Changing a minibinder against a Patescibacteria four helix bundle protein

The target was a four helix bundle protein from the Patescibacteria group.

Target sequence: MNVIHTIKQVYSALYQTGNKLTKRDKLGIHAQIENIALEIMSDIINASISNKILKQTYLEHSRTSLEILKHLVRTEYELKIIDQKTYIRIEGLLIETSKQINGWLKYITQNPTK

Starting binder: MSIRELIKEFGGDVDKVILKKFASMDPETQREIFEDFVGFLASEDEVDESDIELLSEMEALIK

The predicted pose of the binder on its target:
């Protein structure tokens, strides 16, 4: 599944970004960003190994978490915590993750009883 | 062990965490999950080689 690959890239990019930050930012806003990214990874794994009803629940939760993550990453950019190149890279990965989660949800809702 | 703990143990390797959880399941649940995975991959515009490999490893674990 493409979302598994993309979320690994999101987490890796966020983790490497954290290594470049001041201690305040790494342990503050960026720590929350990393935790939310980890939550999304957990939701995707749980969705992969759950029945259809729970699968949809996990994916919907991951979609909500992903919107929060997009806002926080934008906030890091607006506060000059990360540069434009880093922001564009991470935002692109988050948009791709959103498309892939929505595609999975669409598949589940079109094939509800399998 | 929690999913978060497993993610950290496997260094963020989502595939390995999925396979570890899958291996612990009963055969009927394994088959249902496997068939869902096959159906979803068949519906995608592109299928990654890593997805095919994950499918193959899941199939090998089915009791």
């Amino acid at each position: 599944m493409n979302v598994i690959h993309t979320i690994k890239q999101v987490y890796s990019a966020l983790y490497q970004t954290g290594n470049k930050l001041t201690k305040r930012d790494k342990l503050g806003i960026h720590a929350q960003i990393e935790n939310i990214a980890l939550e999304i990874m957990s939701d995707i794994i749980n969705a992969s190994i759950s029945n259809k009803i729970l699968k949809q629940t996990y994916l919907e939760h991951s979609r909500t978490s992903l919107e929060i993550l997009k806002h926080l990453v934008r906030t890091e950019y607006e506060l000059k915590i990360i540069d434009q190149k880093t922001y564009i890279r991470i935002e692109g990965l988050l948009i791709e993750t959103s498309k892939q989660i929505n595609g999975w949800l669409k598949y589940i809702t079109q094939n509800p009883t399998k | 062990m929690s999913i978060r703990e497993l993610i950290k143990e496997f260094g963020g390797d989502v595939d390995k965490v999925i396979l570890k959880k899958f291996a612990s399941m009963d055969p009927e649940t394994q088959r249902e999950i496997f068939e869902d995975f096959v159906g979803f991959l068949a519906s995608e515009d592109e299928v990654d080689e890593s997805d095919i490999e994950l499918l193959s490893e899941m199939e090998a674990l089915i009791k």

The structures here were computed rather than measured, so every effect on binding is a prediction.

With S43H applied to the binder, predicted binding stayed flat. Ser43, in the binder's third helix, rested against the target's Tyr107, and histidine did the same. The backbone of binder Gly39 picked up a hydrogen bond to that tyrosine, to no evident benefit. The starting design remained the incumbent, the best design so far.

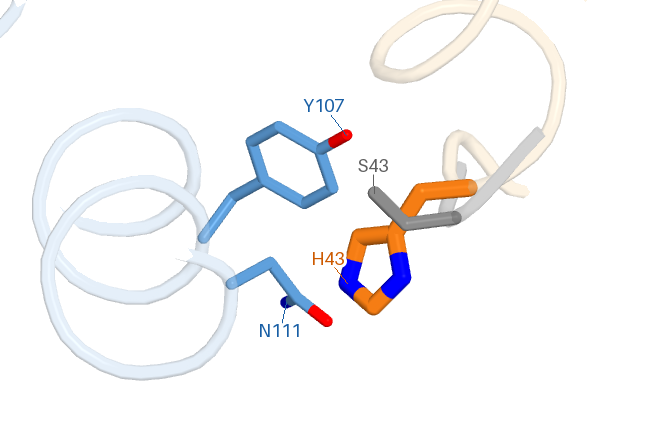
S43H beside target Tyr107 and Asn111, with the old side chain in gray, the new one in orange and target residues in blue. The close-ups each come from a single predicted structure, whose polar contacts are dashed; a bond that most other predictions lack is treated as absent in the text.

The predicted effect of D15Y was that binding got much weaker. Asp15, in the binder's second helix, had formed a salt bridge with the target's Lys8. Tyrosine replaced that negative charge with a bulky ring, but the mutant could not be placed reliably on the target, so the cause remained uncertain. Asp15 stayed.

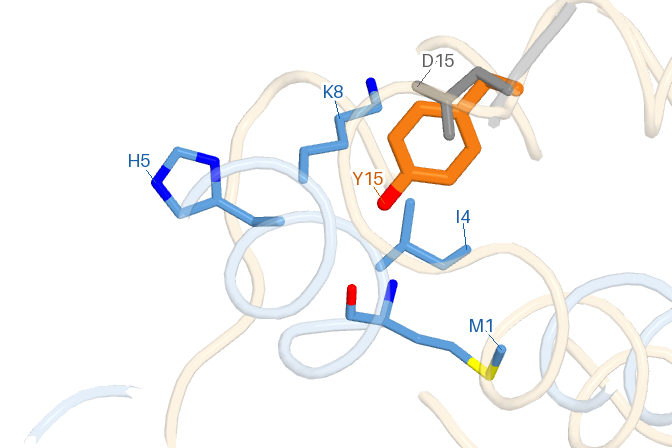
D15Y laid onto the earlier design's pose, near target Ile4, His5 and Lys8.

The next mutant combined F37D and F40Y, and its predicted binding was stronger than the incumbent's. Both changes sat in the third helix. Asp37 kept the old phenylalanine's contact with target Met1 and added a salt bridge to target Lys55, while Tyr40, like Phe40, lay against target Met1, Trp104 and Tyr107. Elsewhere, binder Val14, Ile33 and Asp36 gained contacts, and binder Asp13 and Asp15 lost their salt bridges to target Lys8. Neither change could be credited alone, and both were carried forward.

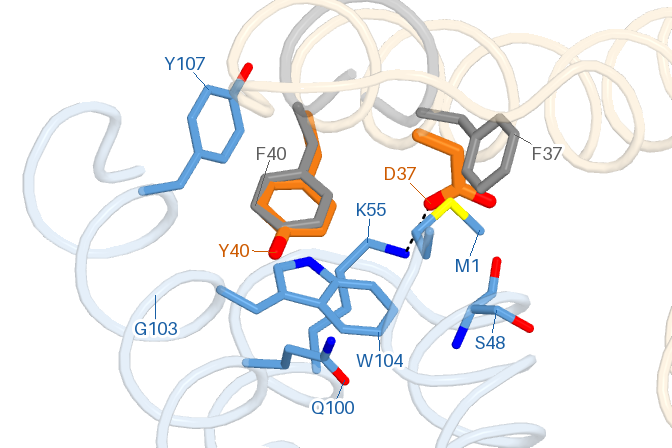
F37D and F40Y with target residues including Met1, Lys55, Trp104 and Tyr107.

In the computational screen, E44Q was predicted to leave binding about unchanged. Glu44, in a binder loop, had touched target Asn2 and hydrogen bonded to both its backbone and its side chain. Glutamine kept only the backbone bond, which suggested that the rest mattered little. The incumbent kept Glu44.

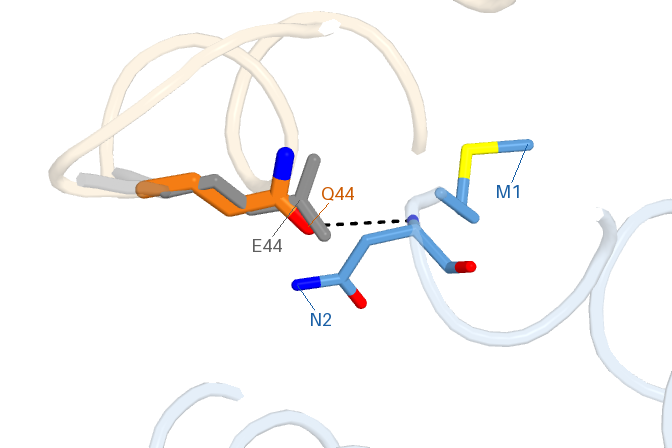
E44Q next to target Met1 and Asn2.

As for I3H with L41I, the modelled binder ended up binding about as well as before. In the first helix, Ile3 had leaned on target Ser42 and Ile45, whereas histidine met target Glu39. In the third, Ile41 made fuller contact with target Met1 than leucine had. Binder Leu6 and Phe10 gained contacts as Ile7 and Val14 lost some, so the effects may have cancelled. Neither change was kept.

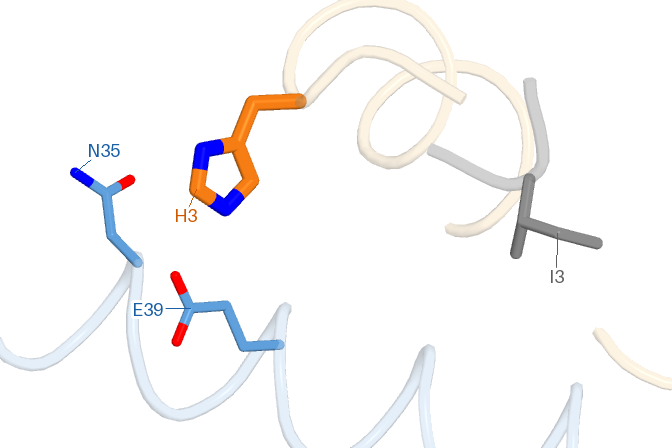
I3H near target Asn35 and Glu39, with the old binder laid onto the new pose.

When Y40L was applied, predicted binding went down. Leucine still reached target Met1, Trp104 and Tyr107, although binder Ile33 lost touch with target Ser50. A smaller aliphatic side chain probably covered this aromatic patch less well than a flat ring did. Tyr40 stayed.

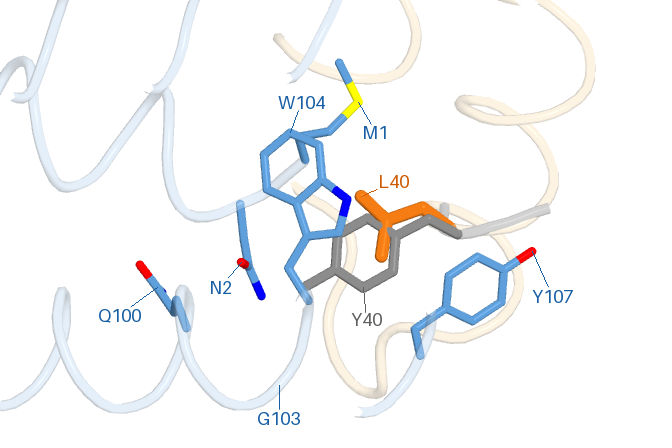
Y40L among target residues including Met1, Trp104 and Tyr107.

The expected effect of D48R was that binding got neither stronger nor weaker. Asp48, in a binder loop, had only grazed target His5. The longer arginine lay against that histidine and hydrogen bonded to target Asn2, but the cost of ordering a flexible side chain may have offset these gains. The change was dropped.

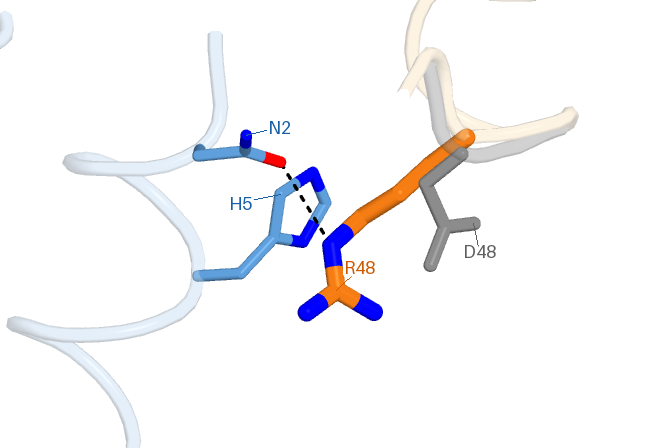
D48R beside target Asn2 and His5.

Next came the D51V mutant, whose predicted binding was far stronger than the incumbent's. Asp51, in the binder's fourth helix, had touched target Met1 and hydrogen bonded to its backbone and to target His5. Valine kept just the nonpolar contact with Met1. Around it, binder Asp15 gained a hydrogen bond to His5, binder Glu44 moved its bond from the backbone of target Asn2 to that of Met1, and the backbone of binder Glu46 bonded to Asn2.

Stripping water from a carboxylate is costly, and the aspartate's hydrogen bonds may not have repaid that cost beside a greasy methionine. Val51 joined the incumbent.

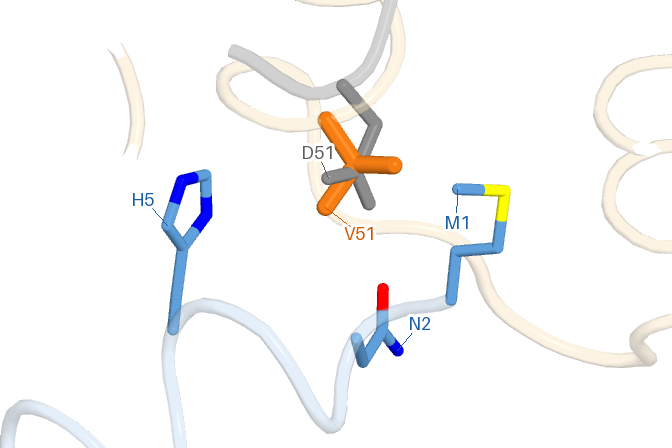
D51V with target Met1, Asn2 and His5.

The screen predicted that Y40W would weaken binding greatly. In the incumbent, Tyr40 now lay against target Met1, Gly103, Trp104 and Tyr107 and hydrogen bonded to the backbone of Trp104. Tryptophan gave up that bond and the Gly103 contact, while reaching target Val3 and bonding to Tyr107 through its own backbone. The larger ring, with no hydroxyl, seemed a poorer fit and was not kept.

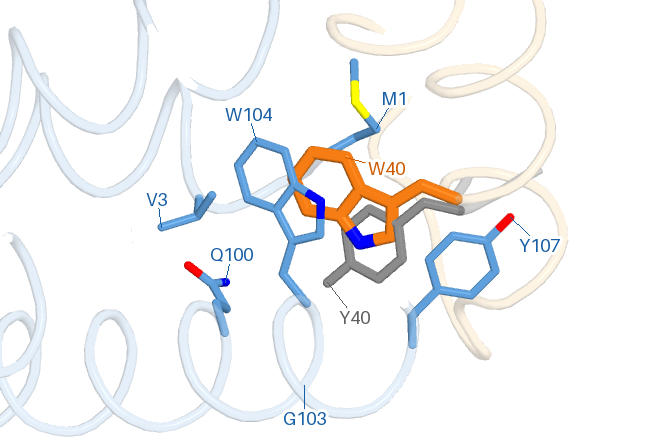
Y40W among target residues including Met1, Val3, Gly103, Trp104 and Tyr107.

As for D36G with V51D, the binder ended up with far worse predicted binding. Asp36, in the third helix, had formed a salt bridge with target Lys52, whereas glycine made no lasting contact and may also have loosened the helix. Asp51 regained its bond to the backbone of target Met1, while binder Asp15, Glu46 and Asp48 lost hydrogen bonds. Undoing the earlier gain from Val51 could have explained much of the drop, leaving glycine's share unknown. Both changes were discarded.

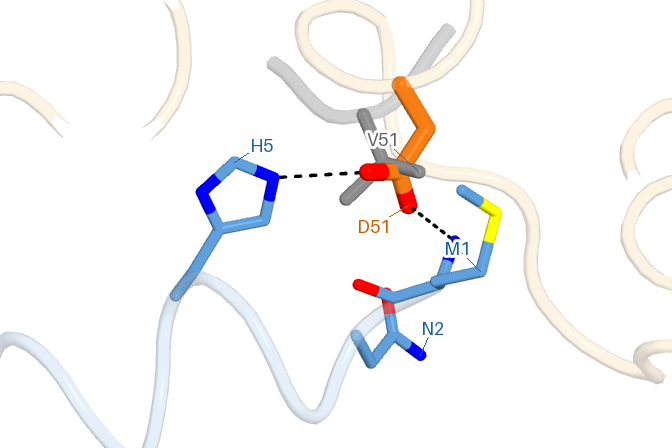
V51D with target Met1, Asn2 and His5.

With E44R applied, computed binding stayed level. The loop glutamate had hydrogen bonded to the backbone of target Met1, while arginine merely brushed target Gly103. As with the earlier glutamine, the result suggested that this position did not need a negative charge. The incumbent was unchanged.

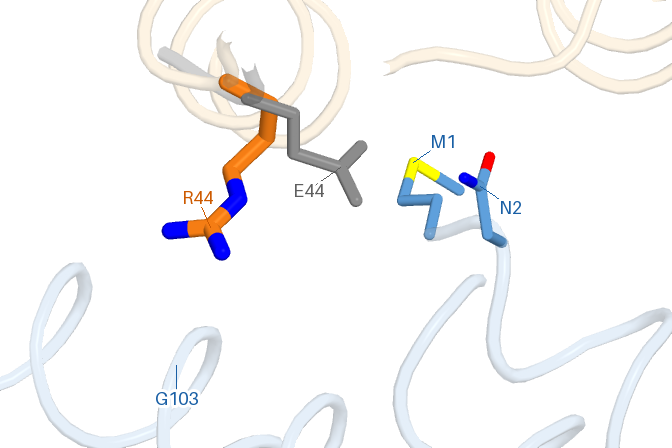
E44R near target Met1, Asn2 and Gly103.

The predicted effect of I3L was that binding got weaker. Leucine touched target Ser42 and Ile45 just as isoleucine had, but nearby binder Ile7 lost its contact with target Leu38. Moving the side chain's branch point may have altered how the first helix settled on the target. Leucine was not adopted.

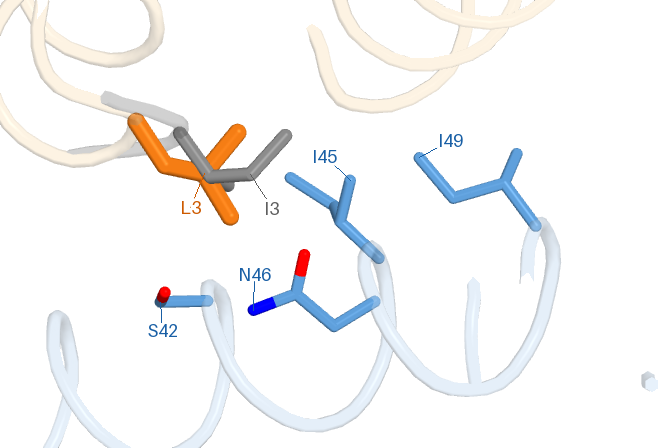
I3L beside target Ser42, Ile45, Asn46 and Ile49.

The I18Y mutant was assessed next, and its predicted binding was far weaker than the incumbent's. Ile18, in the binder's second helix, had nestled against target Ile4 and Ile45. A long ring with a polar tip may have been too much for that hydrophobic spot, though the mutant gave no dependable bound structure in which to check. Ile18 stayed.

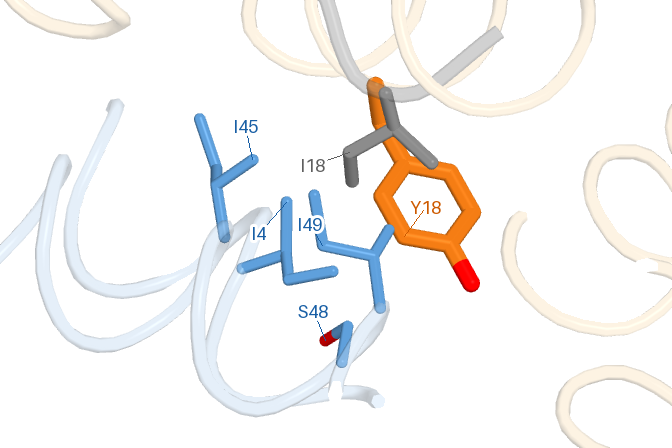
I18Y with target Ile4, Ile45, Ser48 and Ile49.

In the screen, D36Q was predicted to make little difference to binding. Glutamine gave up the aspartate's salt bridge to target Lys52, but stayed in contact with that lysine and also reached target Lys55. The charge pair therefore looked replaceable, at least by a polar side chain that kept the contact. The incumbent retained Asp36.

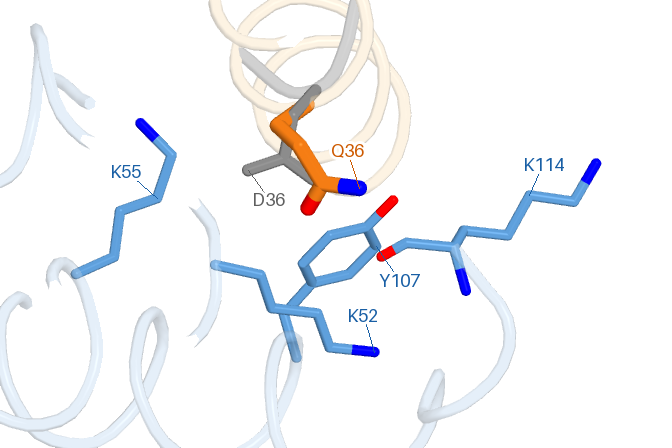
D36Q near target residues including Lys52 and Lys55.

As for Y40L, now tried with Val51 in place, the modelled binder ended up binding far worse. Leucine kept contact with target Met1, Trp104 and Tyr107, but lost Gly103 and the hydrogen bond to the Trp104 backbone. Binder Ile33, Asp36 and Asp48 also lost contacts, while Leu41 and Glu44 gained some. The penalty may have been larger this time because tyrosine had more to lose in this incumbent. Tyr40 was again retained.

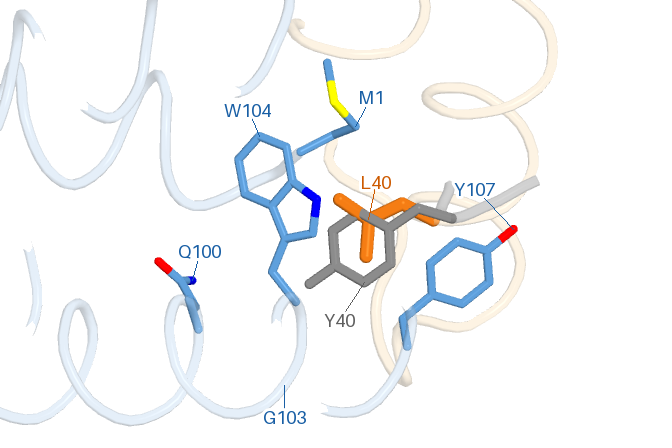
Y40L with target Met1, Gln100, Gly103, Trp104 and Tyr107.

When I3V was applied, predicted binding went up. Valine preserved the isoleucine's contacts with target Ser42 and Ile45 and added target Asn46. It is shorter than isoleucine and, unlike leucine, branches right next to the backbone, which may have let the first helix sit more snugly. That shape was not the only workable one, since histidine, alongside L41I, had held level while contacting a different residue. Val3 was carried forward.

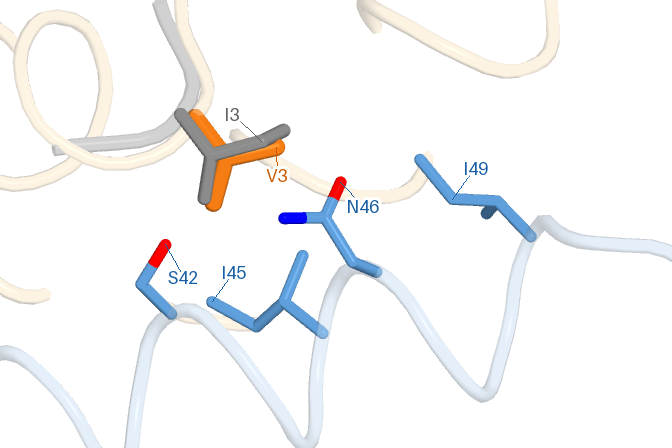
I3V beside target Ser42, Ile45, Asn46 and Ile49.

The expected effect of V51T was neither a gain nor a loss in binding. Threonine, close to valine in shape, kept the contact with target Met1 and added hydrogen bonds to target Asn2 and His5. Binder Ser50 came against His5, while binder Leu55 lost Met1. A small, uncharged side chain seemed to matter more here than extra hydrogen bonds. Val51 stayed.

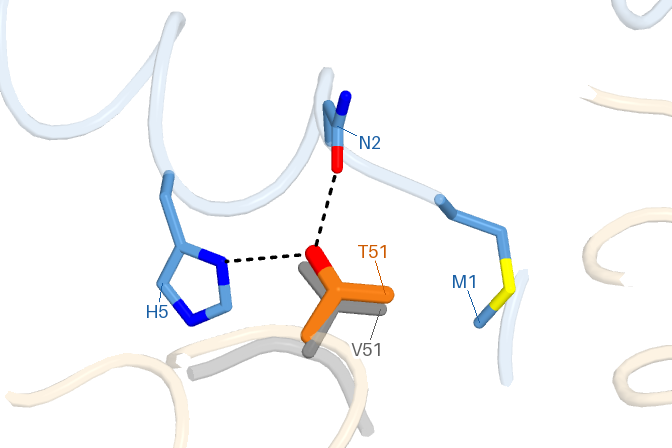
V51T with target Met1, Asn2 and His5.

Together, G12D and M25Q were predicted to weaken binding. Both sat in binder loops. Asp12 made fuller contact with target Lys8 than glycine had, though without a salt bridge, and Gln25 traded methionine's nonpolar contact with target Ile49 for a hydrogen bond to its backbone. Binder Arg4, Ile7 and Asp48 also lost interactions. Losing either glycine's flexibility or methionine's hydrophobic cover could have been responsible, and neither change was kept.

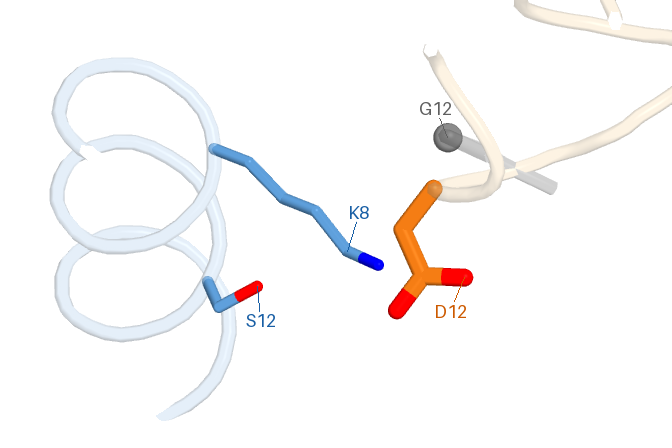
G12D near target Lys8 and Ser12.

As for G11I with V51E, predicted binding ended up far worse. Ile11 reached target Lys8 from a loop position where glycine had made no stable contact. Glu51 still touched target Met1, and also met Asn2 and bonded to its backbone. Meanwhile, binder Arg4 lost its hold on target Asn35 and Leu38, and binder Ile7 lost Leu38 too. The result fitted the idea that a carboxylate was costly at position 51, but replacing the loop glycine could also have hurt. Both changes were dropped.

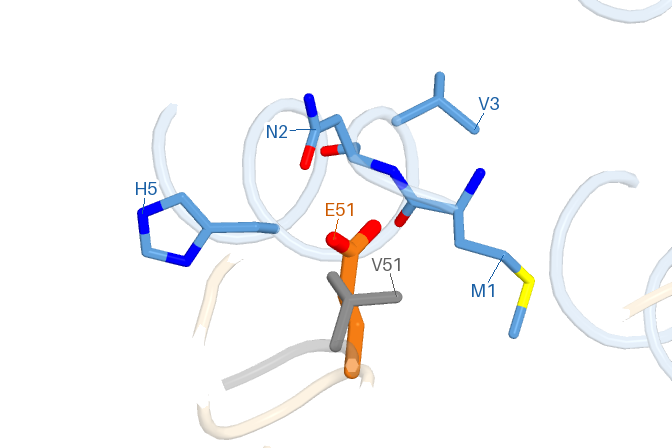
V51E with target Met1, Asn2, Val3 and His5.

The best design overall carried I3V, F37D, F40Y and D51V. It was predicted to bind far better than the starting binder, and its interface was modelled with confidence.

Final binder: MSVRELIKEFGGDVDKVILKKFASMDPETQREIFEDDVGYLASEDEVDESVIELLSEMEALIK

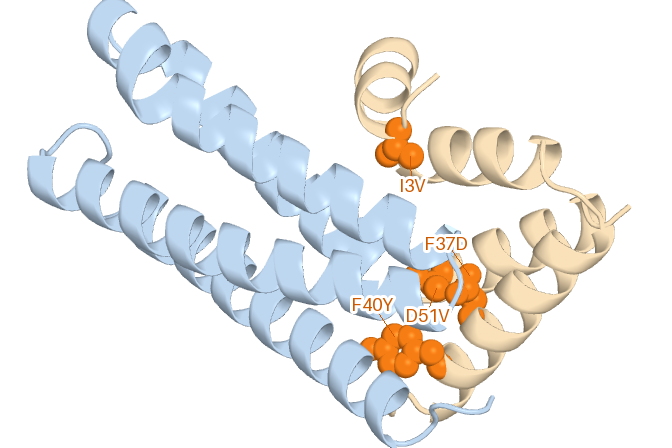
The whole final complex, with the target in pale blue, the binder in pale orange and the side chains that differ from the start as orange spheres.

Against this target, the predictions favored nonpolar cover for the surface formed by its Ile4, Leu38, Met41, Ile45 and Ile49. Binder Val3, Ile7, Val14, Val17, Ile18, Met25 and Ile33 supplied it. Valine did best among the residues tried at position 3, while leucine there and tyrosine at 18 were choices to avoid.

Around the target's Met1, Trp104 and Tyr107, the predictions favored tyrosine at binder position 40, with a ring for packing and a hydroxyl able to reach the target backbone, over both leucine and tryptophan. At binder position 51 they favored a small, uncharged side chain, valine or threonine, and disfavored aspartate and possibly glutamate.

Among the polar contacts, the favored design had Asp37 facing target Lys55, though that change was never tested alone, and aspartate rather than tyrosine at binder position 15. Binder positions 36, 43, 44 and 48 accepted other polar side chains with little predicted effect, and an added hydrogen bond was no guarantee of stronger predicted binding.